# Shaping a minibinder for a histidine kinase surface

This site on a histidine kinase poses a problem of mixed chemistry: greasy side chains lie close to polar and charged ones across its strands, loops and a helix. Covering nonpolar surface is generally favorable, but polar groups stripped of water need new partners, and a binder has to manage both within a small area.

The target sequence is: MKIKIKTVSHEVEESADLYIHEKDEAVDRLVEYLEQDLFRTVTLLCQREEKICRVPSPEIYLIETVNEKQVVHTKEETYETNRRLYELERLLPSNFIRISKSVIMNIDKVRTYTPMLNGLMKVSMINSQVTYISRKYLKEVKDRILEVRHYE

The starting design, a helical minibinder of 90 residues, is: MSKKKLGQAVVKMFVEGLSVEEAAEEVGLSESQVQTAEEVFLENTEQVARVEGMSYEEAYEEMKRAAKEKGPAELGDLMYKAYVDFLARQ

The two are predicted to dock like this:
Amino acid sequence: MKIKIKTVSHEVEESADLYIHEKDEAVDRLVEYLEQDLFRTVTLLCQREEKICRVPSPEIYLIETVNEKQVVHTKEETYETNRRLYELERLLPSNFIRISKSVIMNIDKVRTYTPMLNGLMKVSMINSQVTYISRKYLKEVKDRILEVRHYE
Amino acid sequence: MSKKKLGQAVVKMFVEGLSVEEAAEEVGLSESQVQTAEEVFLENTEQVARVEGMSYEEAYEEMKRAAKEKGPAELGDLMYKAYVDFLARQ
């Protein structure tokens, strides 16, 4: 299948037109995959209380390194993973951004950004979790925030 | 509480070296308010040290330098939400 990719502004709804010879089960699965944005979802295998847990990326708020382990924060629960932050940066969808040496943040879960004295940025998440953007990362994060339209 | 008075108290303590009691008297705040401002400044200093991976002493010197450069009005604007949030946790 020949693919052409064109980027659009965040104000434009993403879409796809498929020109196919016939509609079959494979095409139906592809259409479902696209309609449900499954290509933008990653599921992490994590641990909690000695259980292996599947954690879909839309449920993740923050990932932080604590005592050389990676802690995955969701709305109400925490999990652990053996994947290092640089591996997670590559695996996770583009709404996840590194904000310090020890933290990856899901931009879609942020409530507020508050400037602090000495150049840090305090981040309050929708679930009231708090994290901080270090000065080294602040320019990249600000550029990303400025590209995102306000959702009502 | 005035945001400018919050900034003034921090400058009095961390740039000019006054005690909590002296800063409170000069700014016209209660000692409790100035003590809270001190605790917020030190808490933020600890956060800077942790987030940036620097020693506490380095972060403290940077925080004092920033307080001096900003002046009371801007410093108050930057610290006010942290002050209010600190009180909400008490």

All structures and binding outcomes here come from computation, and none has been measured. Each round compares a variant with the reference, meaning the best design so far, which at first is the starting design.

## Round 1

Q: Does isoleucine in place of the binder's Met54 make it bind the target better?

A: No, predicted binding stays about the same. Met54 sits in a loop and only grazes the target's Arg135, and the shorter, branched isoleucine makes no lasting contact. The binder's Ala66 comes against the target's Asn118, without evident benefit. The reference keeps methionine.

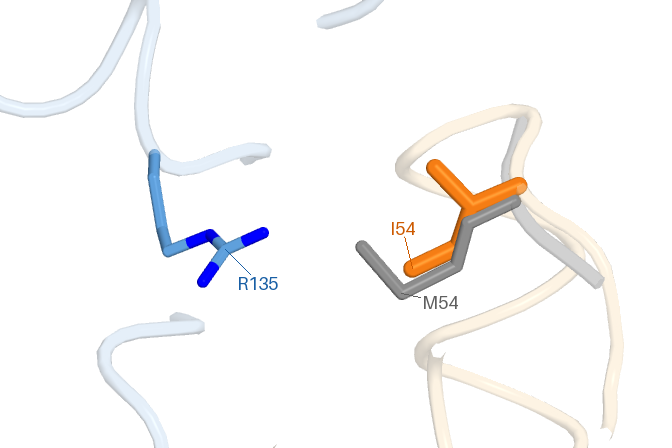
Isoleucine in place of Met54 near the target's Arg135, with the old side chain gray, the new one orange and the target blue. In every panel, a dashed line is a polar contact in that particular model; a bond that most other predictions lack is treated as absent in the text.

## Round 2

Q: What is the expected effect of lysine in place of Glu52, in the binder's third helix?

A: It is expected to diminish binding greatly. Glu52 rests against the target's Leu120 and Ser134, hydrogen-bonds to the backbone of Arg135 and forms a salt bridge with that arginine's side chain. The variant cannot be placed reliably on the target, so its contacts are unknown. Reversing the charge probably turns attraction into repulsion, and glutamate stays.

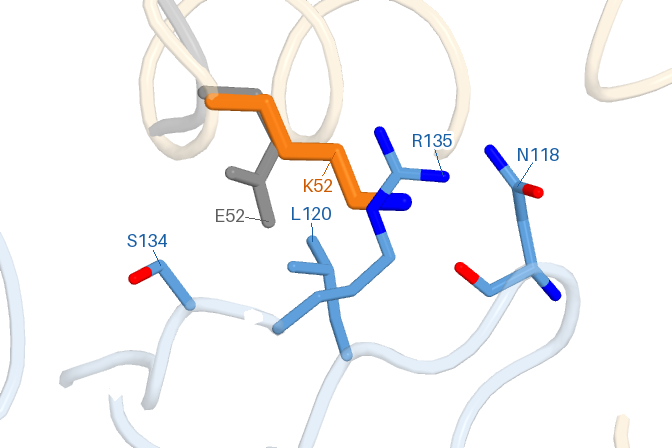
Lysine in place of Glu52, laid onto the reference's pose, with the target's Asn118, Leu120, Ser134 and Arg135.

## Round 3

Q: Is glutamine in place of the binder's Lys81 affinity-enhancing, affinity-reducing or neutral?

A: It is predicted to be neutral. Lys81, in the fifth helix, leans on the target's Thr114, while glutamine finds no regular partner. That contact appears to be worth little, and the reference is unchanged.

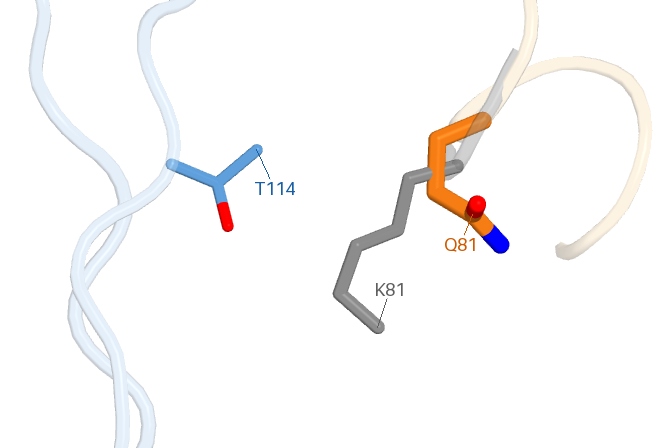
Glutamine in place of Lys81, with the target's Thr114.

## Round 4

Q: Does threonine in place of the binder's Val48 do anything to binding at all?

A: Yes, it strengthens predicted binding. Valine, in the third helix, makes a nonpolar contact with the target's Leu120, whereas threonine hydrogen-bonds to the target's Asn118. The two side chains have nearly the same shape, with a hydroxyl standing in for a methyl, so the gain plausibly comes from giving the asparagine a partner without adding bulk. Thr48 joins the reference.

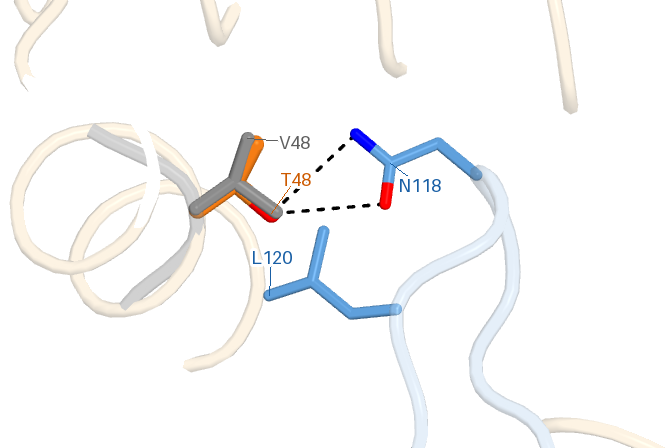
Threonine in place of Val48, with the target's Asn118 and Leu120.

## Round 5

Q: How would you characterize the outcome of aspartate in place of Glu62, in the binder's fourth helix?

A: Modelled binding is greatly improved. Both acids hydrogen-bond to the target's Asn118 and form a salt bridge with its Arg135. Elsewhere, the binder's Thr48 now meets the target's Leu120, and the target's Leu117 gains the binder's Met79 as a neighbor while losing Lys70.

These contacts do not readily explain so large a gain. Aspartate is one methylene shorter, so it may give up less freedom on binding or let the surfaces settle together better. Asp62 is carried forward.

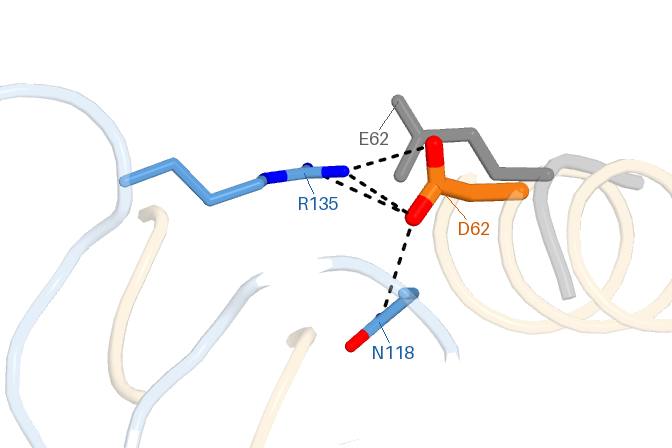
Aspartate in place of Glu62, with the target's Asn118 and Arg135.

## Round 6

Q: With arginine in place of Asn44, tyrosine in place of Ala66 and histidine in place of Lys81, does the binder have better affinity than the reference?

A: No, its predicted affinity is far poorer. In the reference, Asn44 lies against the target's Met116, Ala66 against its Leu117 and Asn118, and Lys81 against its Thr114. No trustworthy bound arrangement emerges for the variant. A tyrosine ring may crowd the target loop where alanine fits, but any of the three replacements could contribute, and none is kept.

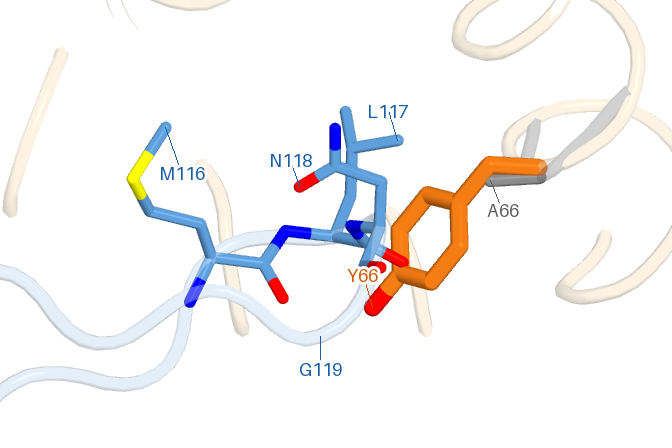
Tyrosine in place of Ala66, laid onto the reference's pose, with the target's Met116, Leu117, Asn118 and Gly119.

## Round 7

Q: Does the binder do better with isoleucine in place of Gln47, alanine in place of Leu75 and glutamine in place of Lys81?

A: Yes, predicted binding goes up. Ile47, in the third helix, lies against the target's Tyr132, as glutamine does in the reference. Ala75, in the fifth, retains only a trace of leucine's contact with the target's Leu117, and Gln81 lets go of its Thr114. The binder's Lys70 returns to Leu117 and its Asp85 forms a salt bridge with the target's Lys122, while its Thr48 leaves the target's Leu120.

A nonpolar side chain may suit the tyrosine ring better than an amide does. Gln81 alone is neutral in round 3, which points toward the other two replacements without separating them. All three enter the reference.

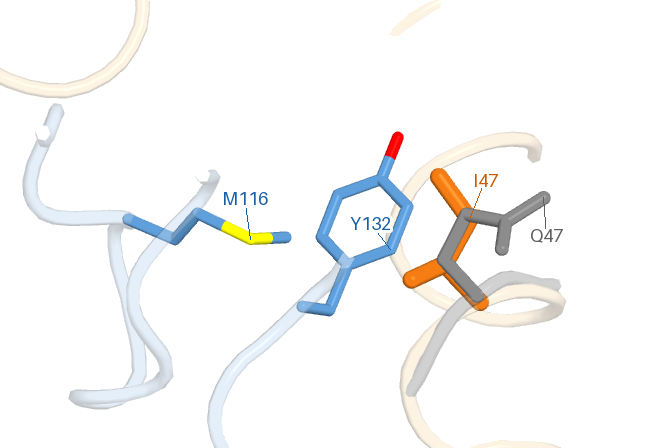
Isoleucine in place of Gln47, with the target's Met116 and Tyr132.

## Round 8

Q: What effect is expected when the binder has glutamine in place of Asn44, leucine in place of Ile47 and lysine in place of Arg50?

A: The combination is expected to diminish binding. Along the third helix, Gln44 still touches the target's Met116, Leu47 reaches both Met116 and Tyr132, and Lys50 loses arginine's faint contact with Tyr132. The binder's Glu52 and Leu78 add packing with the target's Arg135 and Met116, respectively, but its Asp62 loses the hydrogen bond to the target's Asn118. Added contacts evidently need not mean a better fit. The cause cannot be assigned to one replacement, and the reference stands.

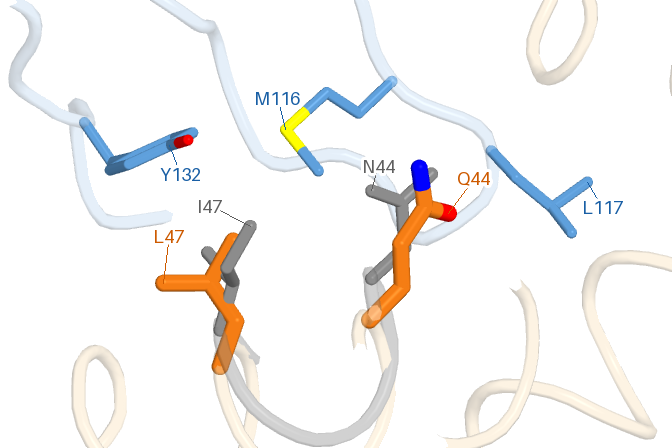
Leucine in place of Ile47 and glutamine in place of Asn44, with the target's Met116, Leu117 and Tyr132.

## Round 9

Q: How should isoleucine in place of the binder's Val51 be classified: affinity-enhancing, affinity-reducing or neutral?

A: It is neutral in the prediction. From the third helix, either side chain nestles against the target's Leu120, Tyr132 and Ser134. The extra carbon seems to fit but reaches no new partner, and valine stays.

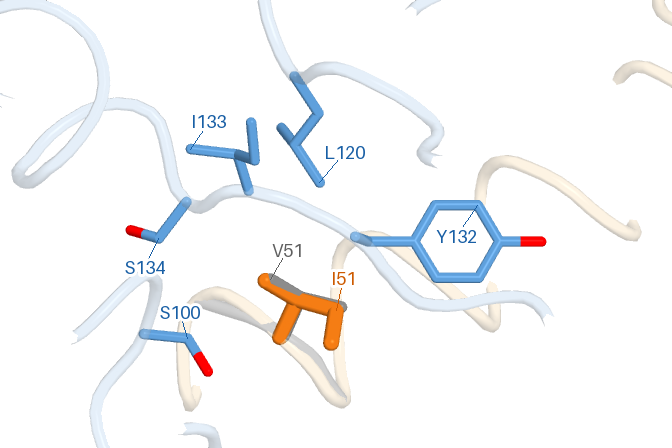
Isoleucine in place of Val51, with the target's Ser100, Leu120, Tyr132, Ile133 and Ser134.

## Round 10

Q: Does aspartate in place of the binder's Ala75 change binding at all?

A: Not really, the computed effect is neutral. Aspartate reaches the target's Leu117, which alanine only brushes. A carboxylate is a poor match for leucine, so the cost of partly shielding it from water may cancel the added contact. The reference keeps alanine.

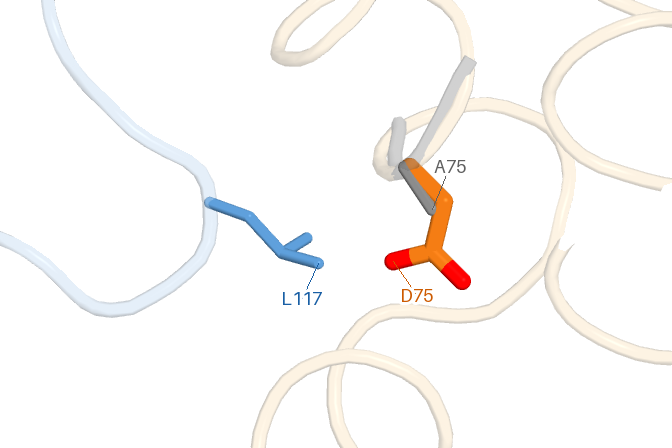
Aspartate in place of Ala75, with the target's Leu117.

## Round 11

Q: What is the outcome for a binder with phenylalanine in place of Asn44, serine in place of Asp62 and phenylalanine in place of Ala66?

A: Predicted binding is severely impaired. Phe44 touches the target's Met116 and Leu117 and makes a backbone hydrogen bond with Asn118, while Phe66 spreads over the target's Leu117, Asn118, Gly119 and Arg135. Ser62, however, keeps neither aspartate's hydrogen bond to Asn118 nor its salt bridge with Arg135. The binder's Leu78 gains contact with Met116, and its Glu52 loses a hydrogen bond to the target's Ser134.

The extra aromatic surface apparently cannot repay the lost polar interactions, and the rings may themselves disturb the fit. These effects are not separable here, and the variant is set aside.

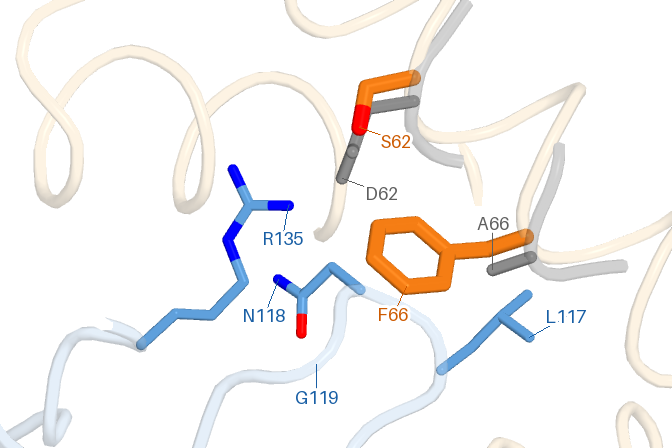
Phenylalanine in place of Ala66 and serine in place of Asp62, with the target's Leu117, Asn118, Gly119 and Arg135.

## Round 12

Q: Does valine in place of Ala66 give the binder better affinity than the reference has?

A: No, modelled affinity is about equal. Like alanine, valine meets the target's Leu117 and Asn118 from the fourth helix. The binder's Arg65 moves near the like-charged Arg135 of the target, and its Leu78 leaves the target's Pro115. Modest growth thus seems tolerated at position 66, whereas both combinations with a ring there fare badly. Alanine stays.

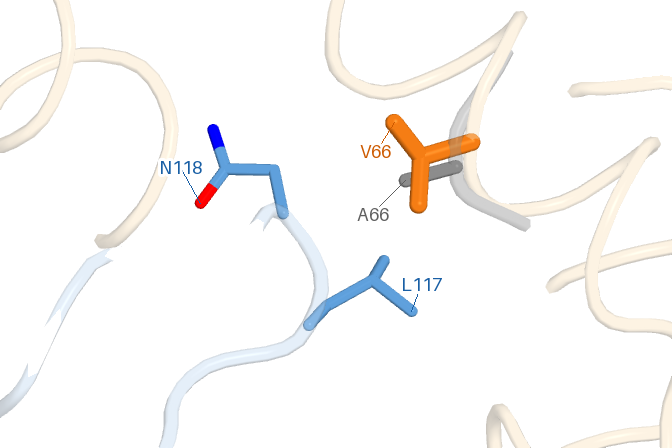
Valine in place of Ala66, with the target's Leu117 and Asn118.

## Round 13

Q: On the present reference, does lysine in place of the binder's Glu52 make binding better?

A: No, it is predicted to bind far worse. Lysine still touches the target's Leu120, but loses glutamate's hydrogen bonds to Ser134 and the Arg135 backbone, along with the salt bridge. Its positive charge now sits close to that of Arg135, supporting the repulsion inferred in round 2. Glutamate is retained.

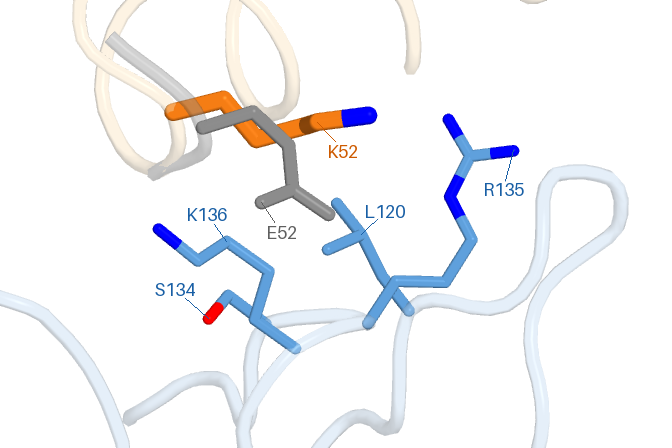
Lysine in place of Glu52, with the target's Leu120, Ser134, Arg135 and Lys136.

## Round 14

Q: What should be expected from valine in place of the binder's Ala67?

A: It is expected to have essentially no effect. Alanine, in the fourth helix, scarcely reaches the target's Leu117, and valine makes fuller contact. Other binder side chains already surround that leucine, which may leave little to gain. The reference is unchanged.

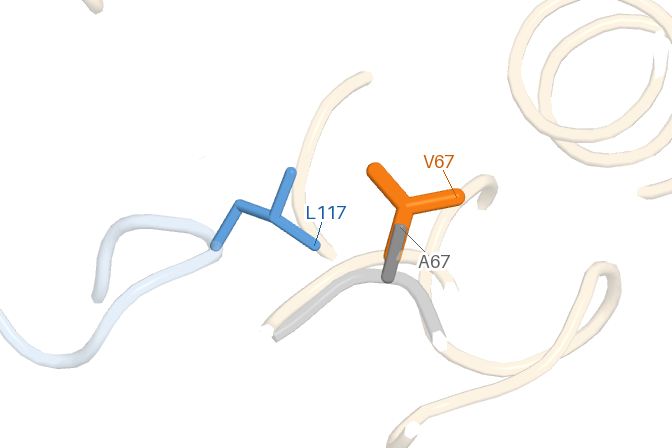
Valine in place of Ala67, with the target's Leu117.

## Round 15

Q: Taken alone, does glutamine in place of the binder's Asn44 count as affinity-enhancing, affinity-reducing or neutral?

A: It is computed to be neutral. Both amides lie against the target's Met116, and asparagine stays. This suggests that the loss in round 8 involves Leu47, Lys50 or the combination, rather than Gln44 by itself.

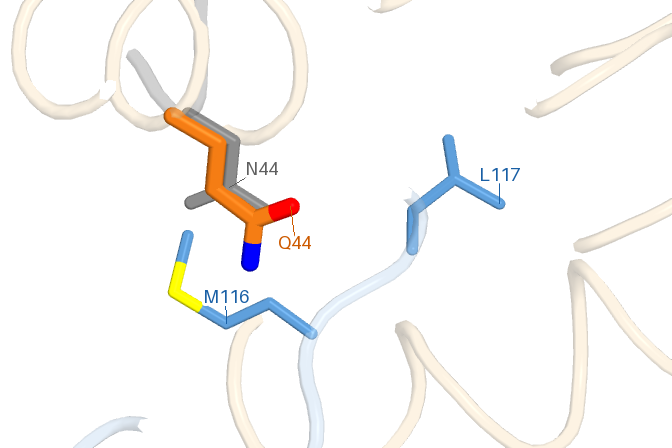
Glutamine in place of Asn44, with the target's Met116 and Leu117.

## Round 16

Q: Does glutamine in place of Asp85, in the binder's fifth helix, make any difference?

A: Not really, predicted binding holds level. The salt bridge with the target's Lys122 becomes a hydrogen bond to the same residue. An uncharged polar partner seems sufficient here, perhaps because water screens the charges. The reference keeps aspartate.

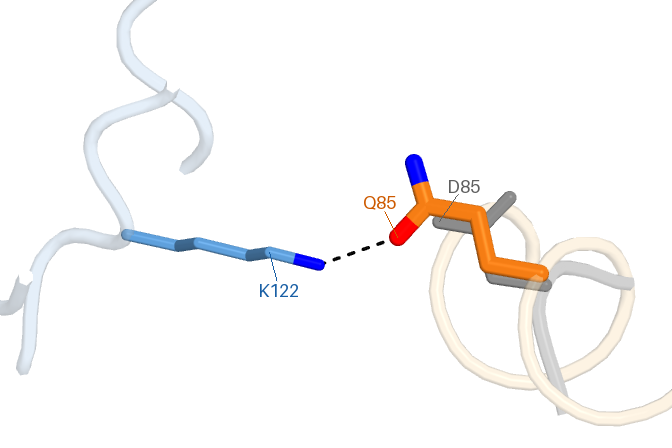
Glutamine in place of Asp85, with the target's Lys122.

## Round 17

Q: How is binding best described with arginine in place of the binder's Glu52?

A: It is greatly impaired in the prediction. Arginine keeps contact with the target's Leu120 and finds a hydrogen bond to the backbone of its Asn118. Yet it gives up glutamate's bonds to Ser134 and Arg135 and brings a positive charge beside the latter. Lysine and arginine fare alike, so charge is the likely cause, and glutamate remains.

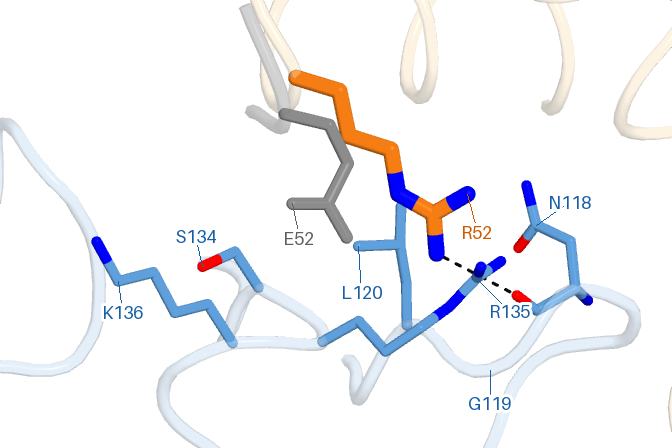
Arginine in place of Glu52, with target residues including Asn118, Leu120, Ser134 and Arg135.

## Round 18

Q: With glutamate in place of Ser32, glutamine in place of Asn44 and glutamine in place of Met63, does the binder surpass the reference in affinity?

A: No, predicted affinity is about equal. Position 32, in the third helix, has no lasting target contact in either form, and Gln44 stays against the target's Met116. Met63, in the fourth helix, touches the target's Leu117 and Asn118, while glutamine keeps the first contact and hydrogen-bonds to the second. The binder's Asp62 loses its own bond to Asn118, so one partner may simply stand in for another. None of the replacements is kept.

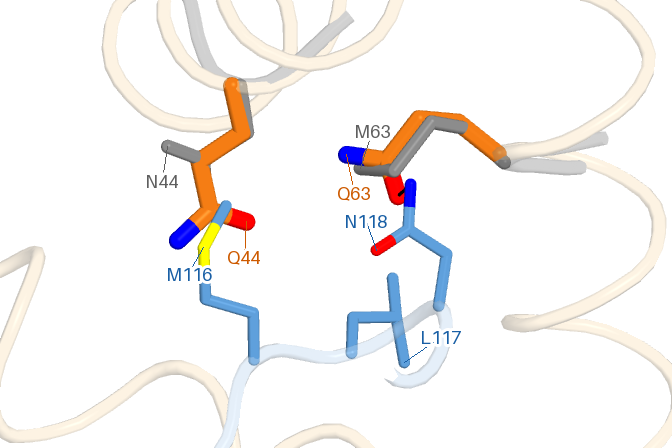
Glutamine in place of both Met63 and Asn44, with the target's Met116, Leu117 and Asn118.

## The best design

The variant from round 7 is the overall best, with a confidently modelled interface and far better predicted binding than the starting design. It carries the replacements Ile47, Thr48, Asp62, Ala75 and Gln81.

Its sequence is: MSKKKLGQAVVKMFVEGLSVEEAAEEVGLSESQVQTAEEVFLENTEITARVEGMSYEEAYEDMKRAAKEKGPAEAGDLMYQAYVDFLARQ

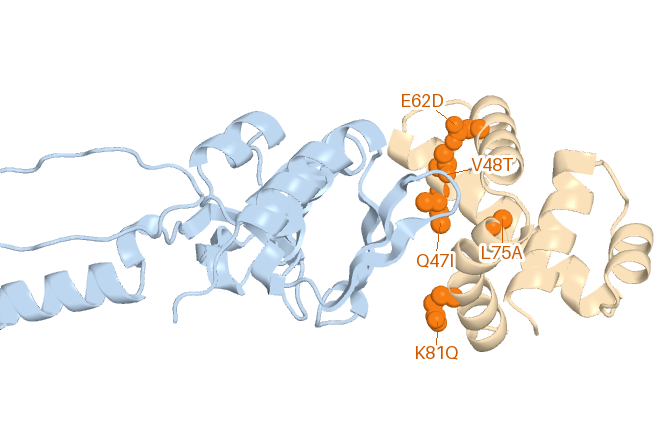
The whole final complex, with the target pale blue, the binder pale orange and the side chains that differ from the start as orange spheres.

## What this target wants

Above all, the predictions favor acidic side chains facing the target's Arg135. The binder's Glu52 engages that residue's charge and backbone as well as the neighboring Ser134, and at binder position 62 the short aspartate is strongly preferred to glutamate. The target's Asn118 is well served by compact hydrogen-bonding partners, namely that aspartate and threonine at position 48.

Around this polar center, the favored design offers largely nonpolar cover. The binder's Ile47 meets the target's Tyr132, although its benefit is seen only in combination, and either valine or isoleucine at position 51 spans the target's Leu120 and Tyr132. The binder's Phe41, Met63, Ala66, Lys70, Leu78 and Met79 surround the target's Leu117, where further contact brings no predicted gain. Binder positions 44, 81 and 85 each accept glutamine.

The predictions argue most clearly against a positive charge at binder position 52. With less certainty, because the evidence comes from combined replacements, they also favor keeping the acid at position 62 and a small side chain, rather than an aromatic ring, at position 66.